Target, methionine--tRNA ligase from the Microgenomates group (possibly a single domain): METINFEDFNKIDLRVGEILTAEKIPQTENLLRLVVDFGKLGKKKVITGIFRWYKPEELVGKQAIFVFNLAPKEIRGELSEAMILTAEQADGSYVIIVPQKKSPPGAKVF

Starting antibody Fv: VH: QVQLVESGGGLVKPGGSLRLSCAASGFTFSHYDMTWIRQAPGQGLEWVSYIKAVRNGTYYADSVKGRFTISRDNAKNSLFLQMNSLRVEDTAVYYCARDDIDPGPDVWGQGTTVTVSS VL: DIQMTQSPSSLSASVGDRVTITCRASQSIEISLNWYQQKPGKAPKLLIYAASLLASGVPSRFSGSGSGTDFTLTISSLQPEDFATYYCQQKYNQPALTFGQGTRLEIK

Modelled complex:
Amino acid sequence: METINFEDFNKIDLRVGEILTAEKIPQTENLLRLVVDFGKLGKKKVITGIFRWYKPEELVGKQAIFVFNLAPKEIRGELSEAMILTAEQADGSYVIIVPQKKSPPGAKVF
Amino acid sequence: QVQLVESGGGLVKPGGSLRLSCAASGFTFSHYDMTWIRQAPGQGLEWVSYIKAVRNGTYYADSVKGRFTISRDNAKNSLFLQMNSLRVEDTAVYYCARDDIDPGPDVWGQGTTVTVSS
Amino acid sequence: DIQMTQSPSSLSASVGDRVTITCRASQSIEISLNWYQQKPGKAPKLLIYAASLLASGVPSRFSGSGSGTDFTLTISSLQPEDFATYYCQQKYNQPALTFGQGTRLEIK
Repeated sequence: METINFEDFNKIDLRVGEILTAEKIPQTENLLRLVVDFGKLGKKKVITGIFRWYKPEELVGKQAIFVFNLAPKEIRGELSEAMILTAEQADGSYVIIVPQKKSPPGAKVF
Repeated sequence: QVQLVESGGGLVKPGGSLRLSCAASGFTFSHYDMTWIRQAPGQGLEWVSYIKAVRNGTYYADSVKGRFTISRDNAKNSLFLQMNSLRVEDTAVYYCARDDIDPGPDVWGQGTTVTVSS
Repeated sequence: DIQMTQSPSSLSASVGDRVTITCRASQSIEISLNWYQQKPGKAPKLLIYAASLLASGVPSRFSGSGSGTDFTLTISSLQPEDFATYYCQQKYNQPALTFGQGTRLEIK
């Protein structure tokens, strides 16, 4: 297990995002397309494979923690511009990481 | 062209060690989970080990836990399987495969043969 | 652990036949099931994912169905190149990837 310097941690820009839309991507088992609001930082499209545990209707309006400065990644032909944080559960499921209190979209996470 | 090429198989005595390699090309290796799957002579497919793209989480079948170590080097587009304390029942063709959460293991290498014999 | 059981273990069929292979999971895996084709001396090839979706380049004579615990692979009109061993594989509790024991399809 490798430790990191505080300087290494500072390279990661974590932000609160608010999910504006969520859609299941056709011809996939688990991929969702999210449009996420980061306030003054704008909106980003996020592709994530959590449909098995989260249906679109339960995600719209929720806030979550995102890696904001992730290099864009093509997933099944669509460009994903950030990454939602999840925690792996003992049963192999994933839960999203959310702020306990409502925060301004785009709020920094330390 | 998406391609995976395994190497490092061979003949080894019980209790010995081998290190398998899998060279990836034609796709962004660091974006994909990777897995090892083996097939004993005349038998079916058996999952061996899995490594995630994110945070390099590693997972093992019970039959190999504690003896095998999966690792990856994203800078070299390479996947590895260190096999220690080998047993006769580890004799198999070993395949590497890339995996994404959708559709799952979609590209496989040609396999490399490991024979564990006295 | 999720156990995958295929049926039959082997079968003989003629070109043009309709062939059905079944796969049963020991617990519900919803639709998280893939089918693979493996020819002698070759690596497995993905045919079907998510129980029923055809992988790229797979002929339409292949189809998959089922959900929960019972799944079926069907070849509607068998071709000479379809003689192979077929495996089902669950990915419901990924990263553990459990395969069925295989079904060998032989020429009659």

The site spans the target's Q27–L31 loop, R52, the stretch from P72 to R76, M83, and E88–Y94. Antibody residues are marked VH or VL and numbered sequentially along each chain; unmarked residues are the target's. Every structure and binding effect here is computed, not measured. Each variant is compared with the parent sequence, the best design so far.

Q: After VL S32K + VL Y49E, is the antibody predicted to bind more or less avidly?

A: Far less avidly, with no reliable pose. VL S32 hydrogen-bonds to E29 and R52, and VL Y49 to R76 and the Q27 backbone. Lysine may be too long for the serine's place, and glutamate may not match the tyrosine's reach.

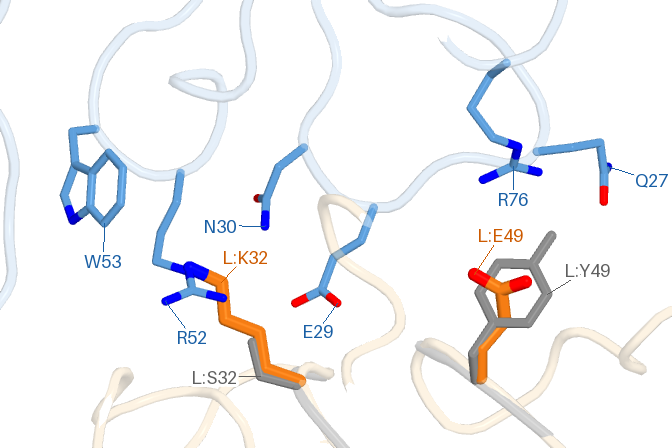
VL S32K + VL Y49E laid onto the parent pose near E29, R52 and R76, with old side chains gray, new ones orange and target residues blue. Only one of the repeated predictions is pictured each time, with dashes for its possible hydrogen bonds; only those that persist from model to model count as bonds in the text.

Q: Would VH H31Q + VH D102Y be expected to lose grip on the target?

A: Yes, its predicted grip loosens greatly, and its placement is uncertain. VH H31 contacts K73. VH D102 nestles against T28, E29 and L31, hydrogen-bonds to the E29 and N30 backbone, and pairs with R76. Tyrosine there plausibly crowds the loop.

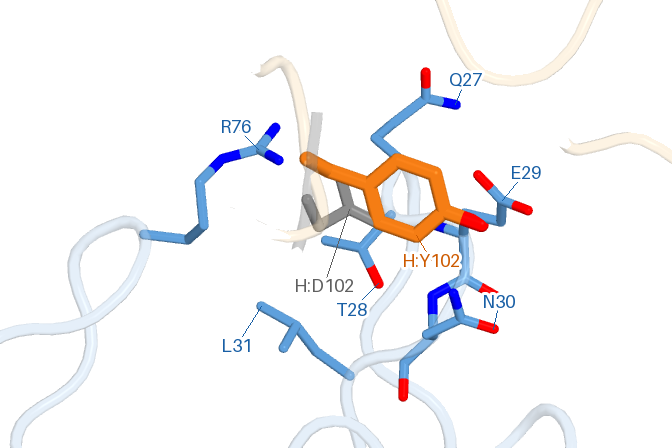
VH D102Y laid onto the parent pose beside Q27–L31 and R76.

Q: Does VH H31F + VL Y49N improve predicted binding?

A: No, it is much worse, with no dependable model. VH H31 hydrogen-bonds to K73 through its backbone, which phenylalanine could in principle preserve. Asparagine is probably too short to link Q27 and R76 as VL Y49 does.

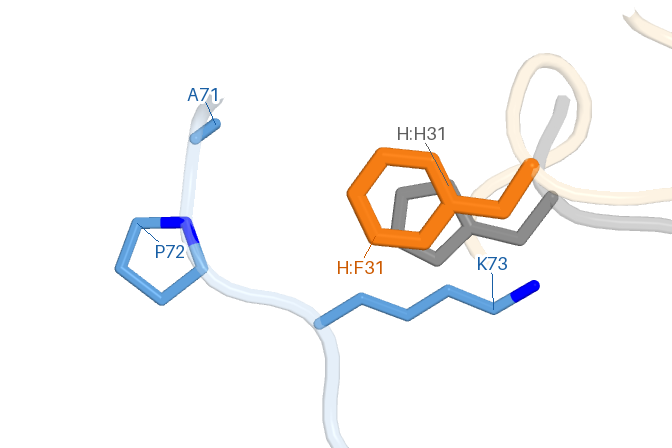
VH H31F near A71, P72 and K73.

Q: Which way does predicted affinity move with VH I101W + VH D102N?

A: Sharply downward, and the pose is unresolved. VH I101 has no steady contact to lose, but tryptophan adds bulk. Asparagine keeps the shape of VH D102 without the charge that suits R76 and perhaps the backbone NH groups.

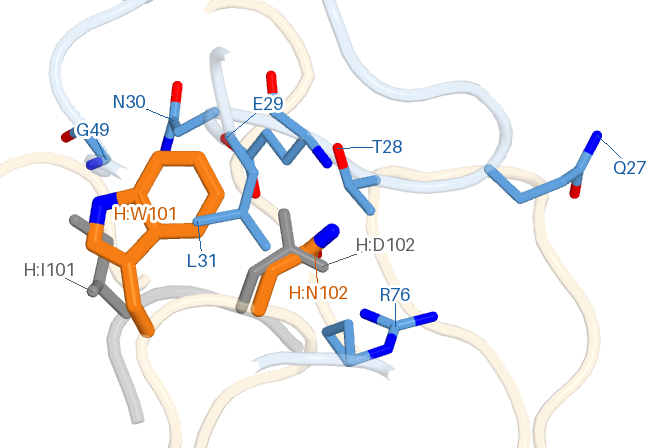
VH I101W + VH D102N laid onto the parent pose near Q27–L31 and R76.

Q: With VH D100E + VL P95L, is modelled binding more or less avid?

A: More avid, and this becomes the parent sequence. VH D100 has no steady contact, whereas the longer glutamate rests against R76. VL P95 only grazes E88, while leucine lies against G92, whose lack of a side chain may leave room. Either could help.

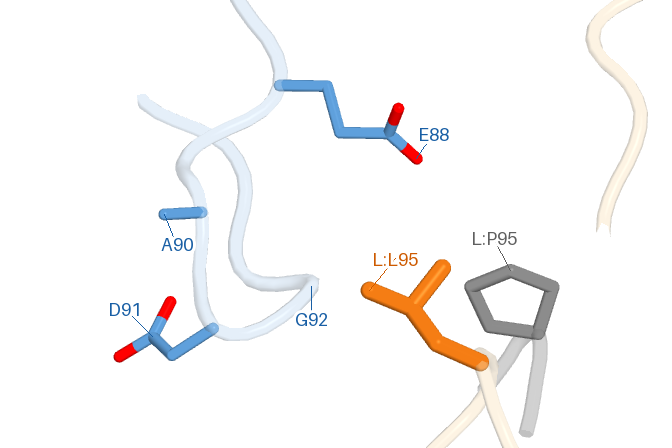
VL P95L beside E88, A90, D91 and G92.

Q: Would VH N56F + VL A55F loosen the predicted grip?

A: No, it tightens, and both substitutions are carried forward. Neither position steadily touches the target before or after, and VH E100 loses its contact with R76, so the contacts do not explain the gain.

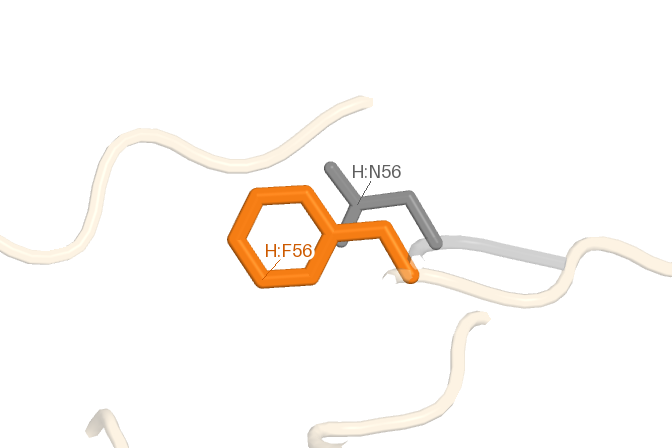
VH N56F, with no target residue close enough to draw.

Q: Does VH D102N + VL Y92R make for better computed binding?

A: No, far worse, with no trustworthy pose. VH D102 again gives up its charge. VL Y92 lies against R52 and hydrogen-bonds to it through its backbone; an arginine there could repel R52.

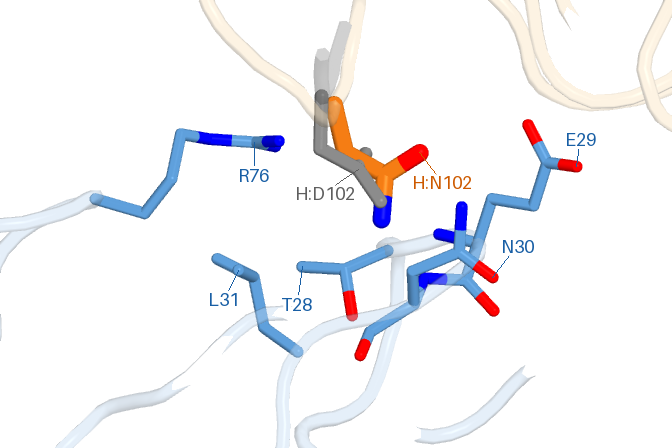
VH D102N laid onto the parent pose beside T28–L31 and R76.

Q: Where does predicted affinity go with VH E100D + VH P103W + VL Q94R?

A: Upward, giving a new parent sequence. The restored VH D100 forms a salt bridge with R76, and VH W103 rests against R76 as the proline did. VL R94 only brushes Y94, where glutamine brushed both E88 and Y94.

Elsewhere, VH I101 meets L31, VL K91 pairs with E29, and VL L95 reaches E88, while VH D102 and VL Y49 lose their bonds to R76. The gain may come from this rearrangement, and no single substitution can be credited.

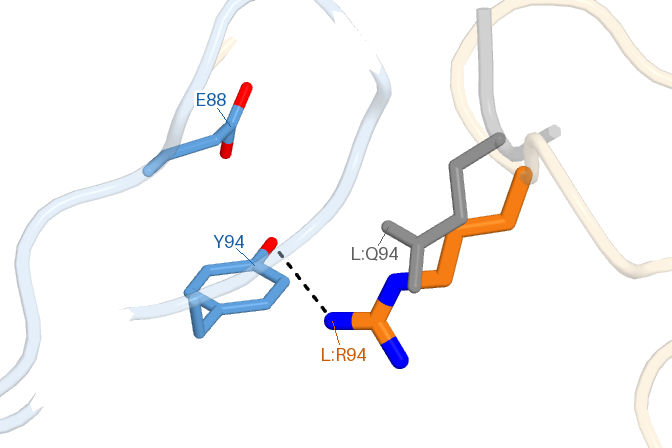
VL Q94R near E88 and Y94.

Q: After VH G57P + VL A96R, is binding predicted to be more or less avid?

A: Less avid. Neither original residue has a steady contact; the proline just grazes E88 and the arginine gains none. VH V54 loses its contact with M83, perhaps because proline constrains CDR-H2.

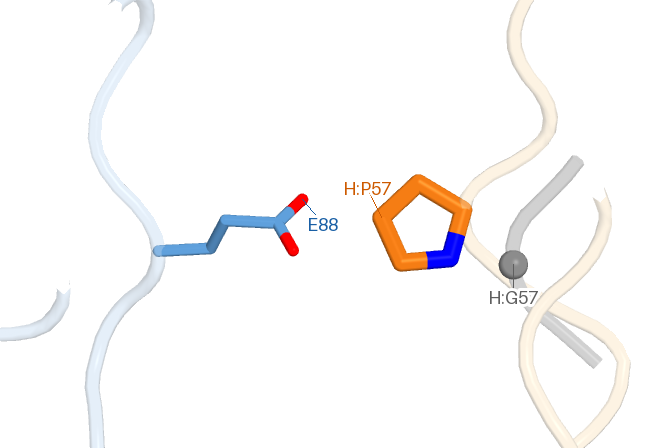
VH G57P near E88.

Q: Would VH G57P + VH D99R lose grip in the model?

A: No, its predicted grip stays about the same, and the parent is kept. The proline again grazes E88, and VH position 99 has no steady contact either way. VL R94 gains bonds to E88 and the G92 backbone, perhaps offsetting the lost VH H31 hydrogen bond to K73 and the lost packing of VH V54 on M83 and VH Y59 on E88.

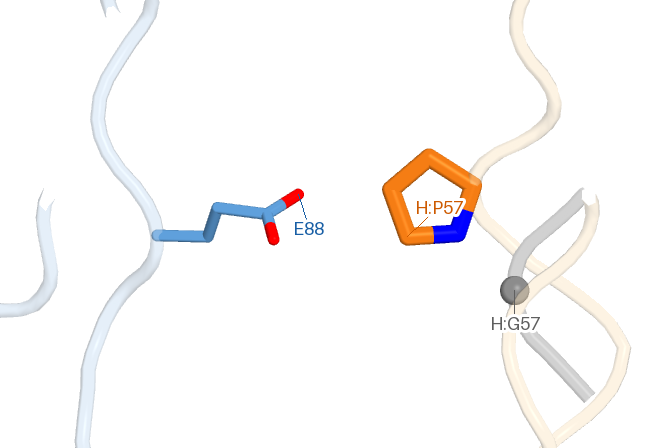
VH G57P and the target's E88.

Q: Is VL K91S + VL L95R predicted to bind better?

A: No, worse. Serine gives up the VL K91 salt bridge to E29 and only brushes E29 and R52. VL R95 trades leucine's G92 contact for bonds to E88 and the A90 backbone, but VH K52 loses its own E88 salt bridge and VL Y49 its packing against Q27. The new ion pair may merely replace an existing one.

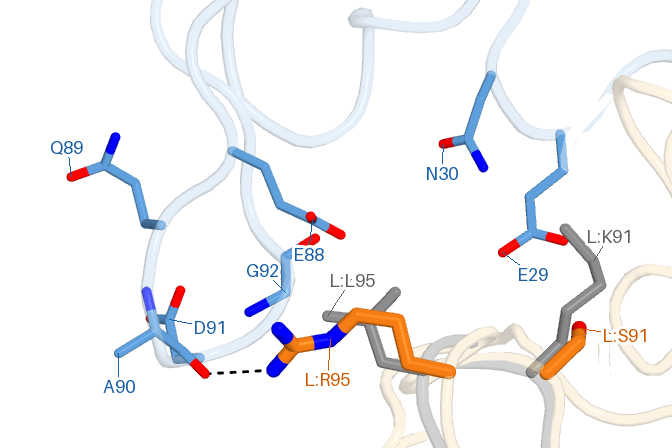
VL K91S + VL L95R near E29, N30 and E88–G92.

Q: Which direction does computed affinity take with VH D100Y + VL Y49S + VL L53Q?

A: Steeply downward, with no credible pose. Tyrosine cannot reproduce the VH D100 salt bridge to R76. VL Y49 covers Q27, and VL L53 covers Q27 and T28; smaller or more polar replacements probably fit less well.

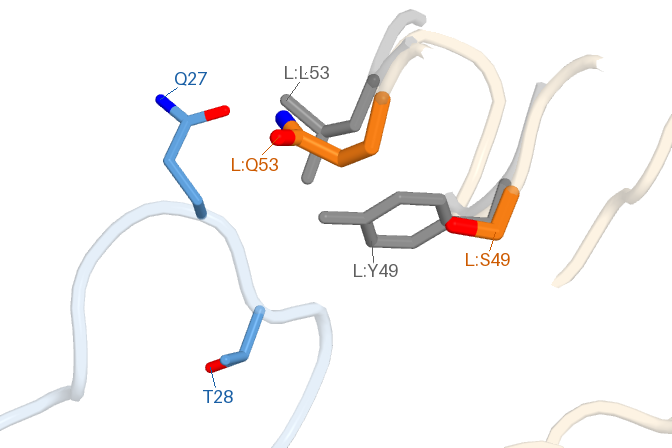
VL Y49S + VL L53Q laid onto the parent pose beside Q27 and T28.

Q: Does VH Y59M + VL S32A bind more or less avidly in the prediction?

A: Much less avidly. VH Y59 lies against E88 and hydrogen-bonds to it, while methionine makes no steady contact. Alanine loses the VL S32 hydrogen bond and merely skims E29 and R52. VH V54 also leaves M83. Removing hydroxyls that serve target glutamates is a likely cost.

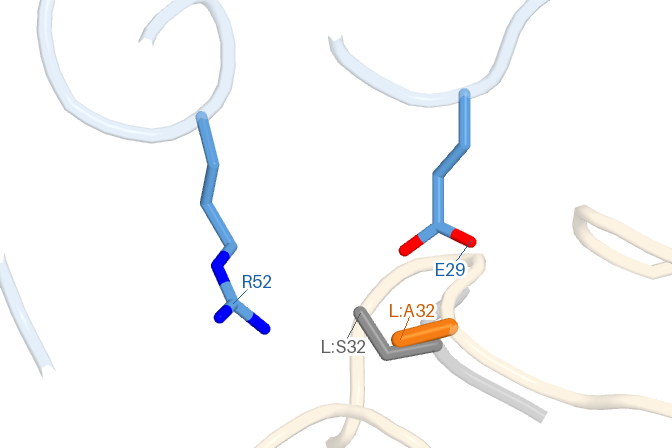
VL S32A near E29 and R52.

Q: Would VL A50Y + VL L53Q be expected to lose grip?

A: Yes, the predicted loss is large, and the binding mode is uncertain. Little VL A50 sits against E29, where tyrosine may not fit. Glutamine again replaces the leucine covering Q27 and T28.

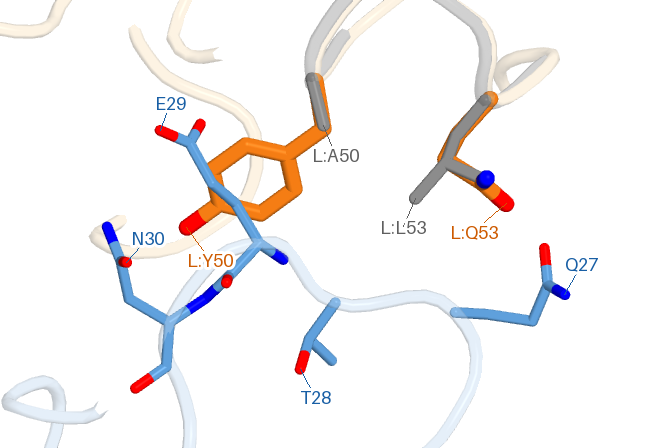
VL A50Y + VL L53Q laid onto the parent pose beside Q27–N30.

Q: Does VH Y59P + VH D100G raise predicted binding?

A: No, it falls. Neither new residue makes a steady contact, so their predecessors' bonds to E88 and R76 disappear. Packing is also lost at M83, L31 and Q27. VH D102 regains its R76 salt bridge, perhaps cushioning the loss.

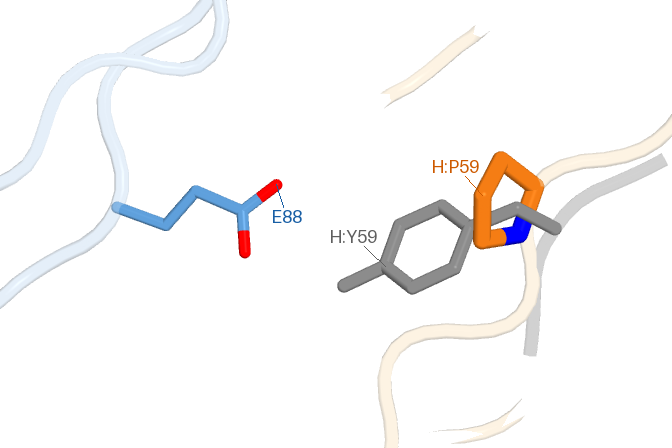
VH Y59P near E88.

Q: How does modelled affinity move with VH D102S + VL I31L + VL Y92N?

A: Far downward, without a convincing pose. Serine may not reproduce the VH D102 backbone contacts with E29 and N30. Leucine reshapes the VL I31 surface against E29, and asparagine removes the ring beside R52. Their separate effects are unknown.

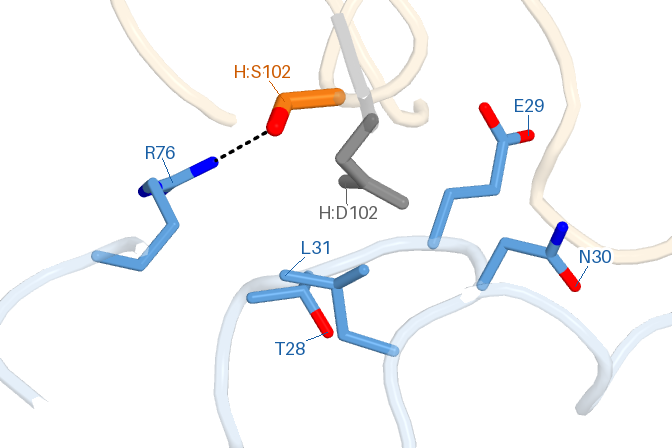
VH D102S beside T28–L31 and R76.

Q: After VH V54I + VH D100Y + VL Y49R, is predicted binding more or less avid?

A: Far less avid, and the antibody cannot be placed reliably. Isoleucine enlarges the valine touching M83, tyrosine again removes the acid paired with R76, and arginine replaces the ring against Q27. Any of these could contribute.

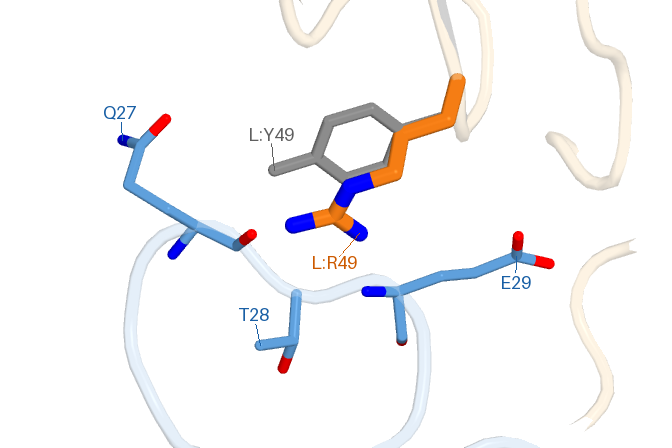
VL Y49R laid onto the parent pose near Q27, T28 and E29.

The best design carries VH N56F + VH P103W + VL A55F + VL Q94R + VL P95L. It is predicted to bind far better than the start, with a confidently modelled interface.

Its sequence: VH: QVQLVESGGGLVKPGGSLRLSCAASGFTFSHYDMTWIRQAPGQGLEWVSYIKAVRFGTYYADSVKGRFTISRDNAKNSLFLQMNSLRVEDTAVYYCARDDIDWGPDVWGQGTTVTVSS VL: DIQMTQSPSSLSASVGDRVTITCRASQSIEISLNWYQQKPGKAPKLLIYAASLLFSGVPSRFSGSGSGTDFTLTISSLQPEDFATYYCQQKYNRLALTFGQGTRLEIK

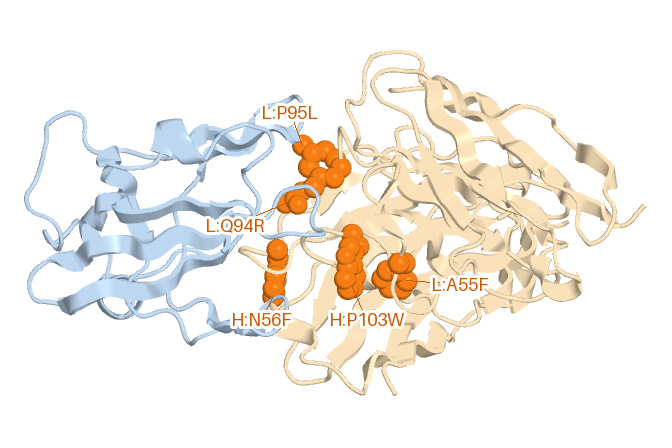
The final complex, target pale blue and antibody pale orange, with side chains that differ from the start as orange spheres.

The predictions favor a close fit around the Q27–L31 loop: aspartate at VH 102 for its backbone, tyrosine at VL 49 and leucine at VL 53 against Q27, and a small VL A50, hydroxyl-bearing VL S32 and positive VL K91 around E29. They favor aspartate at VH 100 and tryptophan at VH 103 for R76, and tyrosine at VL 92 for R52. Around E88 and G92, they favor VH K52, VH Y59 and hydrophobic VL L95. VH H31 on K73, VH V54 on M83 and VH I101 on L31 and I75 complete the interface.

They disfavor extra bulk at VL 32 or VL 50, removing the hydroxyls that serve E29 and E88, and above all replacing VH D102 or VL Y49, which always accompanies a large predicted loss. Because every variant combines substitutions, these preferences remain inferences.